Student: The target is a single-strand binding protein from Flavobacteriaceae, with this sequence: MESIFISGNIGSDADVKQKSQDQFLIRFSLAATKKWIDPETGEQDSRTNWYTVFKRTKKHPQKLIDLLKKGHKVLVVGEPSYNVNTYGSGVKVEVLVNAKNIELQTFDKSDNSVSNNQNSGTDDDDLPF

The starting design is a 63-residue minibinder: SNEMLADLYAFMPKEEFEEKLRTFVEQNAGGDPEAVRRYVQEQIDMYNRVQAEEAAEEAALAQ

In silico complex, binder last:
């Protein structure tokens, strides 16, 4: 078992597809940016890594979708998959994540720390977000 | 894995998929042509299978 922890900002509002009566598939993009000072030039430099995140639920995930909006900061914990393609002299890597946990990380704790979201129809697929 | 790549393709419109393949071929014009063609064909086959599965799932849910 392998897990990756990614703290970043959502790149586009999450999409959802219904796969069956009791299976929903959620997809969003996640940008993780690292910044540093280049020791040779003294200038700020940065790198953004992009991830495509998937989450499956048994119930329609409206509460989660409402929280997974562009620009929101989240922590994703999940299983990574690296789709590495080699051809001639080139390499392309696609980084996909099957999310186990998604945690909204905002300065407004009432959205994250308050269990006052509607709990109608809760089960093991219903996330606190 | 192939399962997560299938999930990616399930959300991808055909125009976007075709542009992604065109970009891939252009960026790899200096590589091994047979390897590039084999990869492209494999992606086309997977994309078509995923789209057929999506259509079947949608039809089943409409019943």

How does it sit on the target?

Tutor: All the structures and binding outcomes here are computed, and none is measured. The binder lays three helices against the target's strands. In helix 1, M4 rests on target S81 and L96 through N98, D7 pairs with target R56, and F11 lies among target D15, V16, K17, L25, R27 and F54. From helix 2, K20 pairs with target E94, while F24 and N28 lean on target Y87. In helix 3, E54 and E57 face the target's lysines, K17 and K19.

Student: What does F11→D + Y39→T + L61→T do?

Tutor: That variant is predicted to bind much more weakly, and it has no reliable placement. F11's ring gives way to a small acid, Y39 can no longer offer its hydroxyl to target N85, and L61, which lies against target Q18, S20 and Q21, shrinks. Lost packing is a likely cause, though the three effects can't be separated.

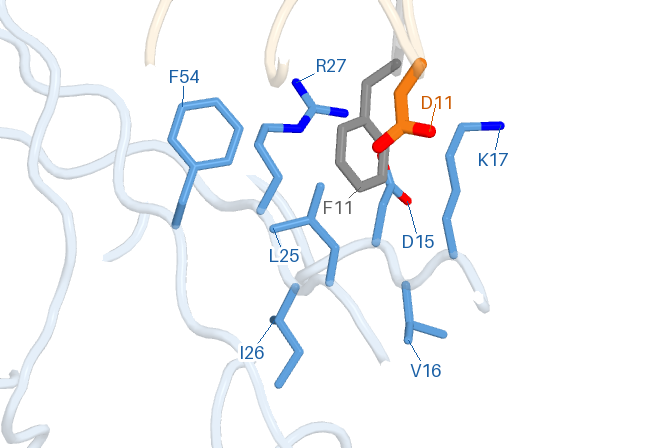
F11→D overlaid on the earlier pose near target K17, L25 and F54, with the old side chain gray, the new one orange and target residues blue. Dashes in these pictures mark polar contacts in a single prediction; the text counts only contacts that most of the models share.

Student: And A10→E?

Tutor: Weaker binding is predicted. A10 touches target K17 and hydrogen-bonds to it through the backbone. An acid beside a lysine sounds attractive, but the variant's position becomes uncertain, perhaps because glutamate is too long for this close approach.

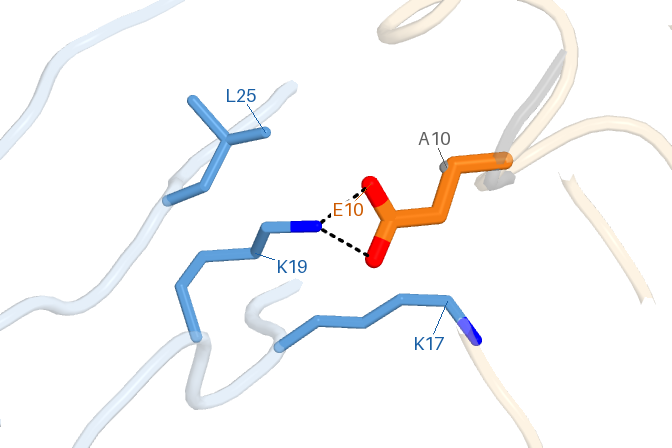
A10→E beside target K17, K19 and L25.

Student: What about L5→N + A10→D + F24→D + E54→D?

Tutor: It is predicted to bind more weakly, despite new polar contacts. N5 hydrogen-bonds to target N83, D10 and D54 form salt bridges with target K17 and K19, and D24 trades packing against target Y87 for a salt bridge to K92. Exposed charge pairs may not repay the loss of hydrophobic side chains.

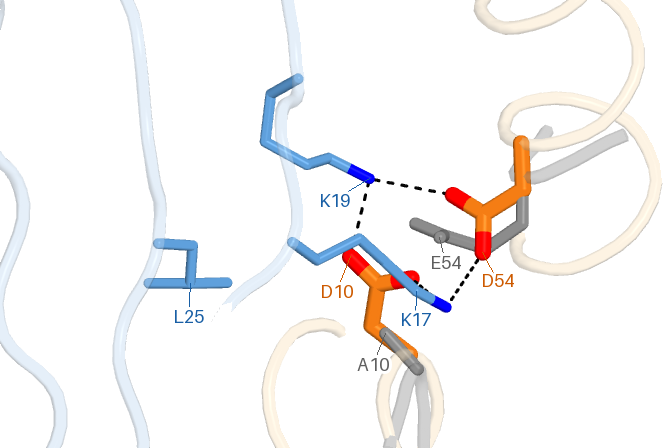
A10→D and E54→D with target K17, K19 and L25.

Student: How does M4→F + D32→A + L61→T fare?

Tutor: The prediction is much weaker binding, with no settled arrangement. A rigid ring may not fit where flexible M4 lies against target L96 and its neighbors. But L61 also shrinks, and loop residue D32, though it has no lasting target contact, could matter to the fold.

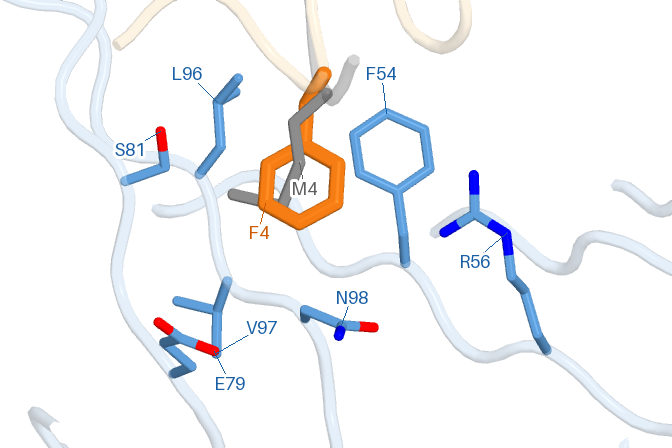
M4→F near target S81, L96, V97 and N98.

Student: And S1→R + A10→R + F11→Y?

Tutor: This one is predicted to bind far more weakly and can't be placed with confidence. S1 starts with a backbone hydrogen bond to target S81. R10 would put positive charge beside target K17, and Y11 adds a hydroxyl to a closely surrounded ring. Either could be costly.

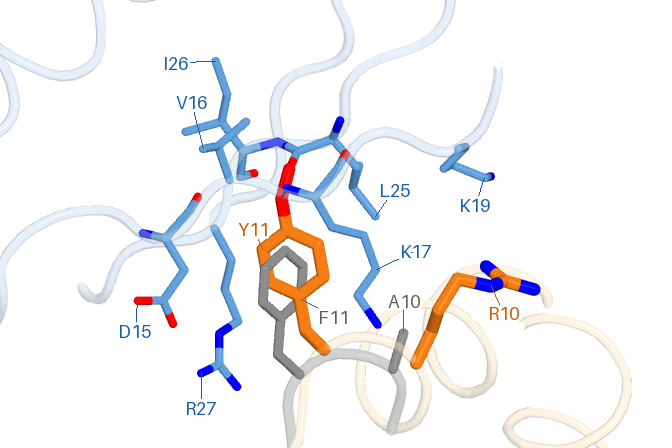
F11→Y and A10→R around target K17, K19, L25 and R27.

Student: What happens with K20→G + F24→V + E54→K + L61→A?

Tutor: Predicted binding is much weaker, and no dependable pose emerges. The mutations remove the salt bridge to target E94, trim the side chains lying on target Y87 and Q18, and aim a lysine at the target's lysines. Glycine may also loosen helix 2.

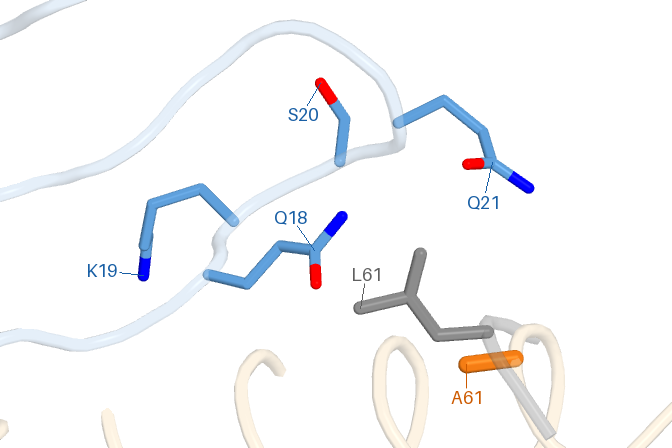
L61→A overlaid on the earlier pose beside target Q18, S20 and Q21.

Student: What about D7→E + F24→L + G30→E + A35→L?

Tutor: The variant is expected to bind much more weakly, with its docking unresolved. D7 lies against target L25 and F54 while pairing with R56, so extra length might spoil that fit. F24 and A35 both touch target Y87, and loop residue G30 may help the chain turn, so there are other suspects.

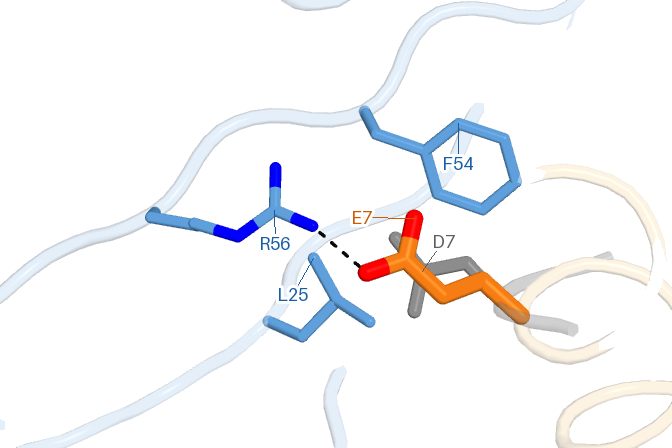
D7→E with target L25, F54 and R56.

Student: And D7→T + G30→R + D32→N + E57→Q?

Tutor: Much weaker binding is predicted, without a trustworthy pose. The acids that pair with target R56 and K19 both become neutral, which plausibly hurts. The two loop positions have no steady hold on the target, but may affect the binder's shape.

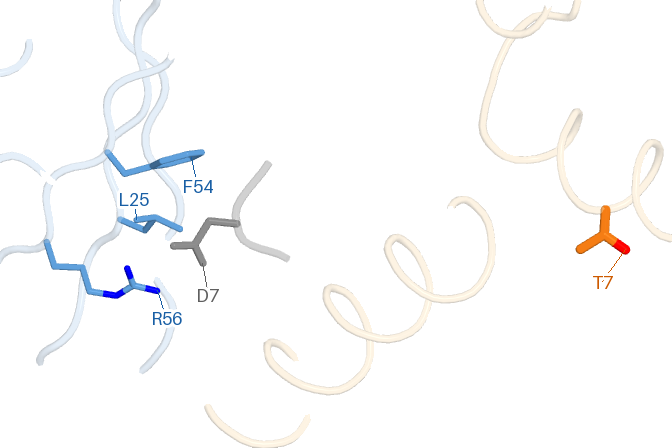
D7→T overlaid on the earlier pose near target L25, F54 and R56.

Student: What does K20→R do?

Tutor: It is predicted to bind more tightly and becomes the working design. R20 keeps the salt bridge to target E94, although A10 stops resting against target K17. Arginine's broad, charged tip may engage the acid better, but the contacts alone don't establish why.

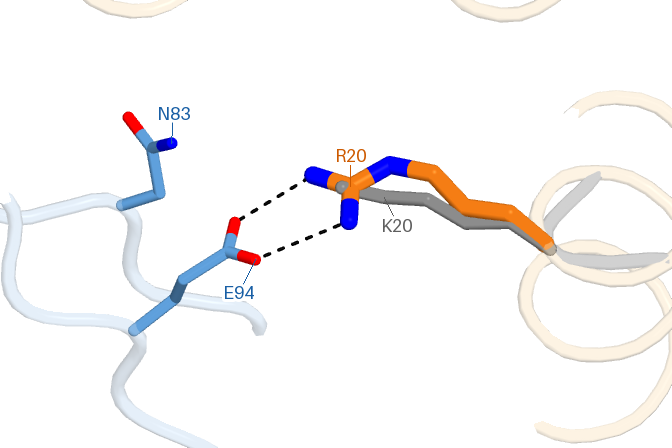
K20→R near target N83 and E94, with the old binder overlaid on the new pose.

Student: How about Q27→G + E58→R?

Tutor: Tighter binding is predicted, so both mutations join the working design. Q27 only grazes the target loop around G88, whereas G27 forms a backbone-to-backbone hydrogen bond with G88. Binder N28 gains a hydrogen bond to target T86, while it and F24 lose their packing against Y87. Glycine may let the backbones approach. R58 has no steady target contact, but its contribution isn't isolated.

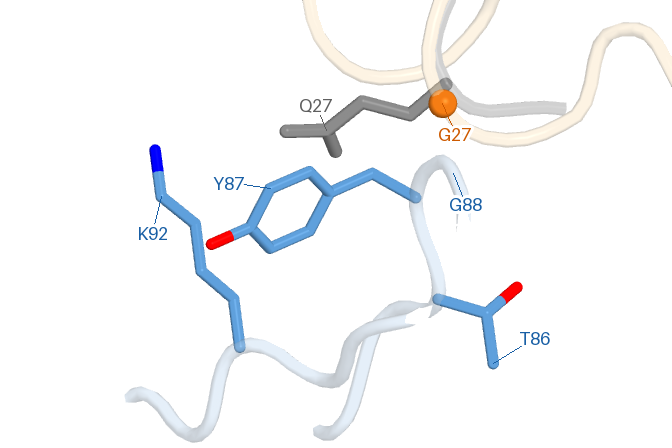
Q27→G beside target T86, Y87, G88 and K92.

Student: And F11→W + E54→R?

Tutor: The pair is predicted to bind far more weakly, and its placement is uncertain. Tryptophan may be too large for F11's site by target L25 and F54, while R54 replaces attraction to target K17 and K19 with likely repulsion.

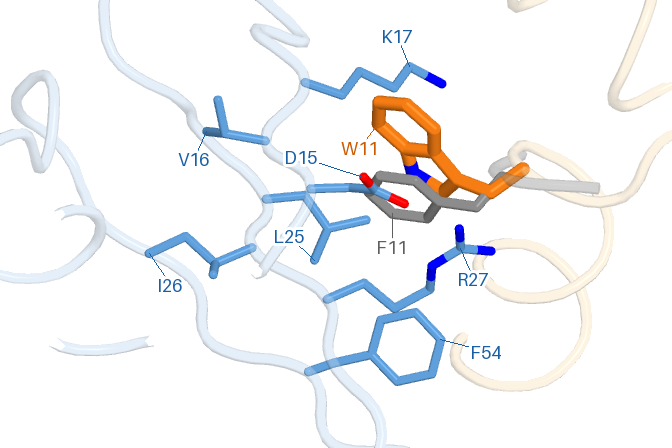
F11→W among target V16, K17, L25, R27 and F54.

Student: What about F11→Q?

Tutor: On its own, it makes predicted binding much weaker and leaves no convincing pose. This isolates position 11. A flexible, polar amide probably can't replace a flat ring covering target L25, F54 and the hydrocarbon stems of K17 and R27.

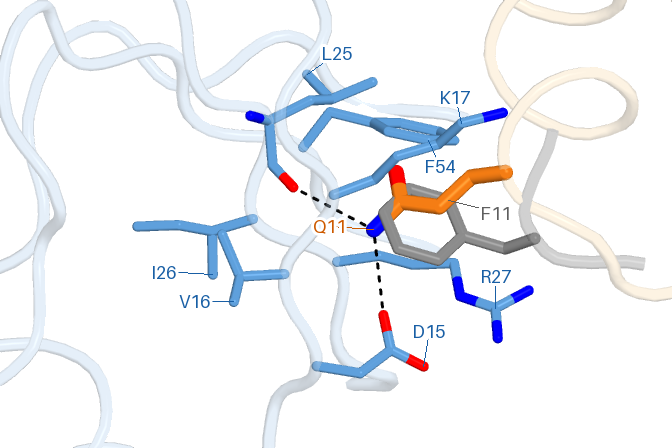
F11→Q among target K17, L25, R27 and F54.

Student: And F24→Y?

Tutor: It is predicted to bind about as tightly, so the working design keeps F24. Either ring rests against target N85. Binder Y39 gains a hydrogen bond to N85, with no evident benefit.

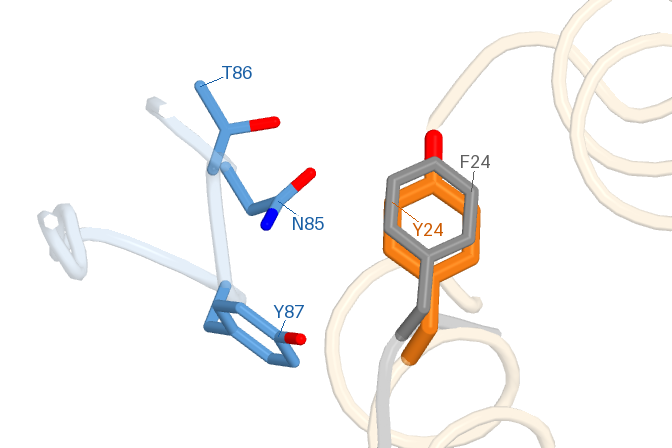
F24→Y beside target N85, T86 and Y87.

Student: What does A10→G + F11→Y + E54→Q + L61→F do?

Tutor: It is predicted to bind much more weakly, with no clear position on the target. F11 again gains a hydroxyl, glycine may destabilize helix 1, Q54 can't form salt bridges to the target's lysines, and F61 adds bulk near target Q18. Both variants carrying Y11 fare poorly, but neither isolates it.

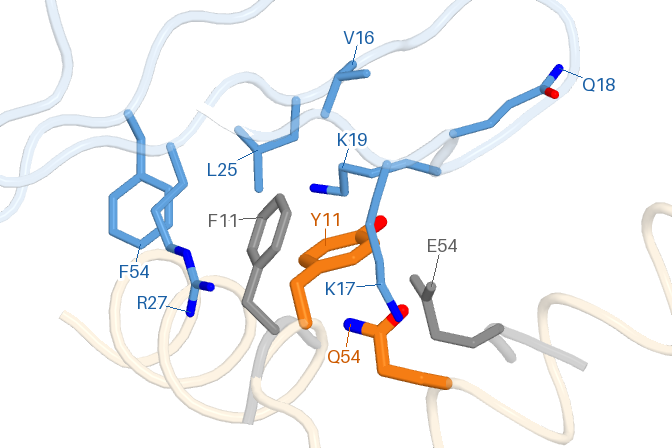
F11→Y and E54→Q around target K17, K19, L25 and F54.

Student: How about M4→A + F24→Y + Y39→H + E53→R?

Tutor: This combination is predicted to bind more tightly, and all four mutations enter the working design. A4 keeps only M4's contact with target L96, and binder L8 now reaches L96 too, so helix 1 may settle better. Y24 and H39 only brush target N85, and R53 brings like charge near target K19. F24→Y alone makes little difference, and no single mutation can be credited.

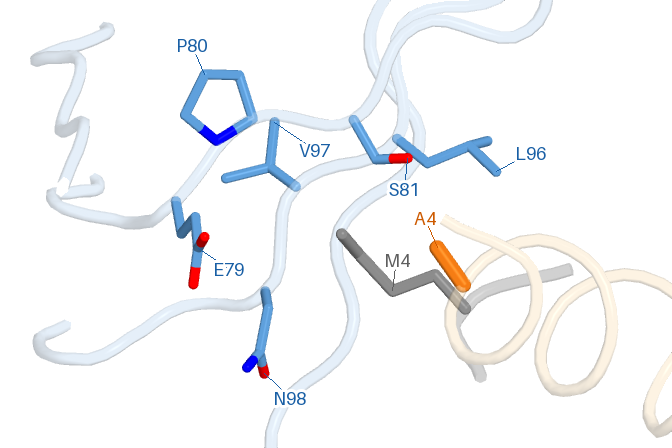
M4→A near target S81, L96, V97 and N98.

Student: And E3→S + D7→E + G27→Y + E57→K?

Tutor: Predicted binding is far weaker. S3 loses E3's salt bridge to target R56, and K57 turns a salt bridge with target K19 into a meeting of like charges. E7 reaches both K19 and R56, and Y27 keeps the G88 bond while touching target Y87. Yet binder L8 leaves target F54 and L96, and S1 loses its bond to S81, suggesting that helix 1 is unseated.

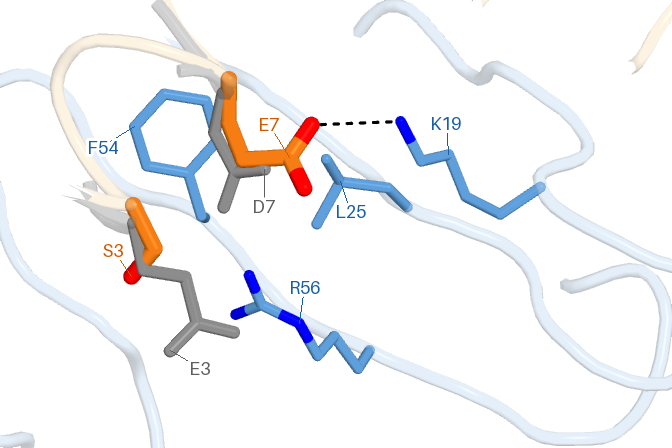
D7→E and E3→S with target K19, L25, F54 and R56.

Student: What about Q43→K?

Tutor: Predicted binding is essentially unchanged, and the working design keeps Q43. Neither side chain makes a lasting contact with the target from this spot in helix 3.

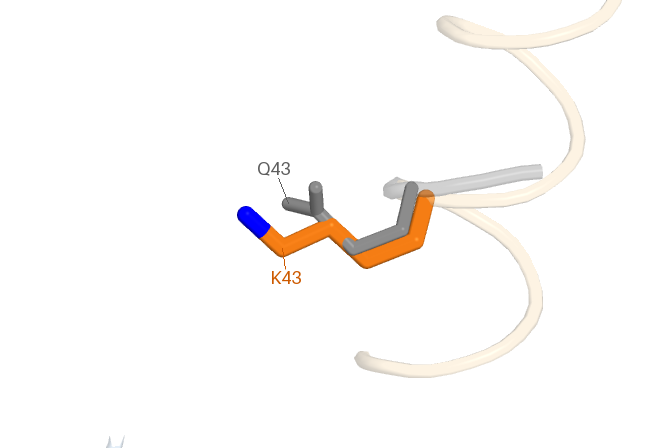
Q43→K, with no target residue close enough to be drawn.

Student: And L21→V + Q43→K + E54→Q?

Tutor: The design is predicted to bind more tightly, and all three are carried forward. V21 and K43, at positions previously out of contact, now both touch F129, the target's terminal residue. Q54 gives up the salt bridges to target K17 and K19 but rests against K17. Since Q43→K alone changes little, the smaller valine may be opening room for F129, though that isn't tested separately.

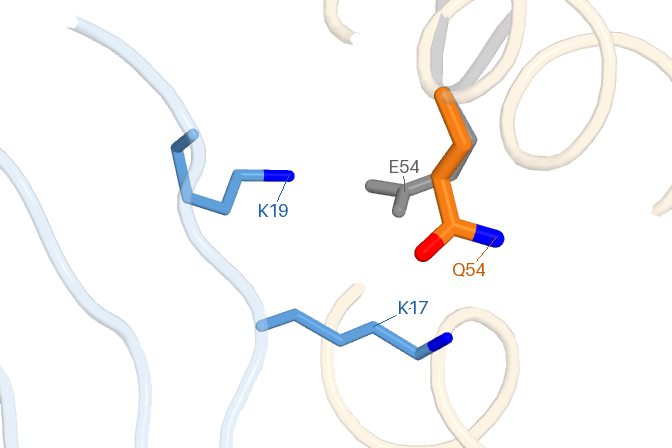
E54→Q beside target K17 and K19.

Student: What does S1→N + D7→L do?

Tutor: It is predicted to bind more weakly, so the working design stays. L7 still lies against target L25 and F54 and touches R56, but can't form D7's salt bridge. N1 loses the backbone hydrogen bond to target S81. Hydrophobic contact apparently doesn't make up for those polar losses.

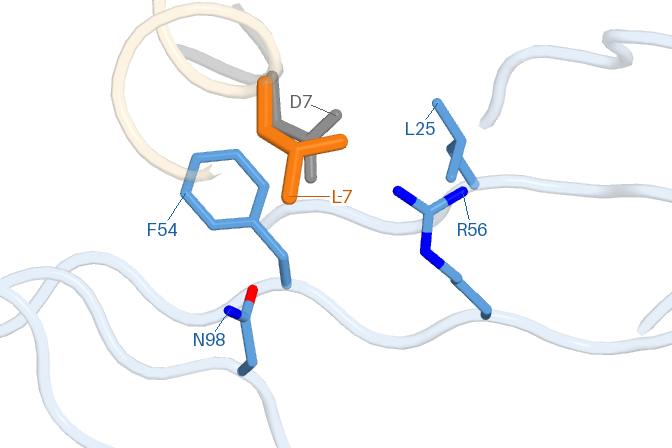
D7→L near target L25, F54, R56 and N98.

Student: Which design is best overall?

Tutor: The one from the L21→V + Q43→K + E54→Q trial, which also carries M4→A, K20→R, F24→Y, Q27→G, Y39→H, E53→R and E58→R. It has a confidently modelled interface and is predicted to bind much more tightly than the start. Its sequence is: SNEALADLYAFMPKEEFEERVRTYVEGNAGGDPEAVRRHVQEKIDMYNRVQARQAAERAALAQ

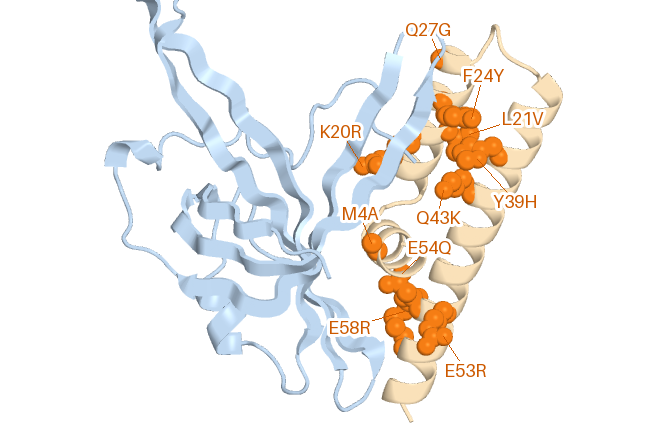
The whole final complex, with the target pale blue, the binder pale orange and side chains that differ from the start as orange spheres.

Student: So what does this target want from a binder?

Tutor: The predictions favor phenylalanine at binder position 11, against target K17, L25, R27 and F54. Around it, they favor D7 and E3 pairing with target R56, and A4 and L8 on target L96. Arginine at 20 is preferred to lysine opposite target E94, and G27 and N28 hydrogen-bond to the target backbone at G88 and T86. Either phenylalanine or tyrosine serves at 24.

In the best design, binder F17, R20, V21, Y24, H39, V40 and K43 gather around target F129, suggesting that a pocket for that ring is useful. Helix 3 keeps E57 on target K19 and L61 against Q18, S20 and Q21, while position 54 can be neutral.

The predictions discourage replacing F11 or putting glutamate at 10. Less certainly, because those mutations come in groups, they argue against altering D7 or L61 and against positive charge at 10, 54 or 57, facing the target's lysines. Extra salt bridges bring no assured gain in predicted binding, especially when they cost hydrophobic packing.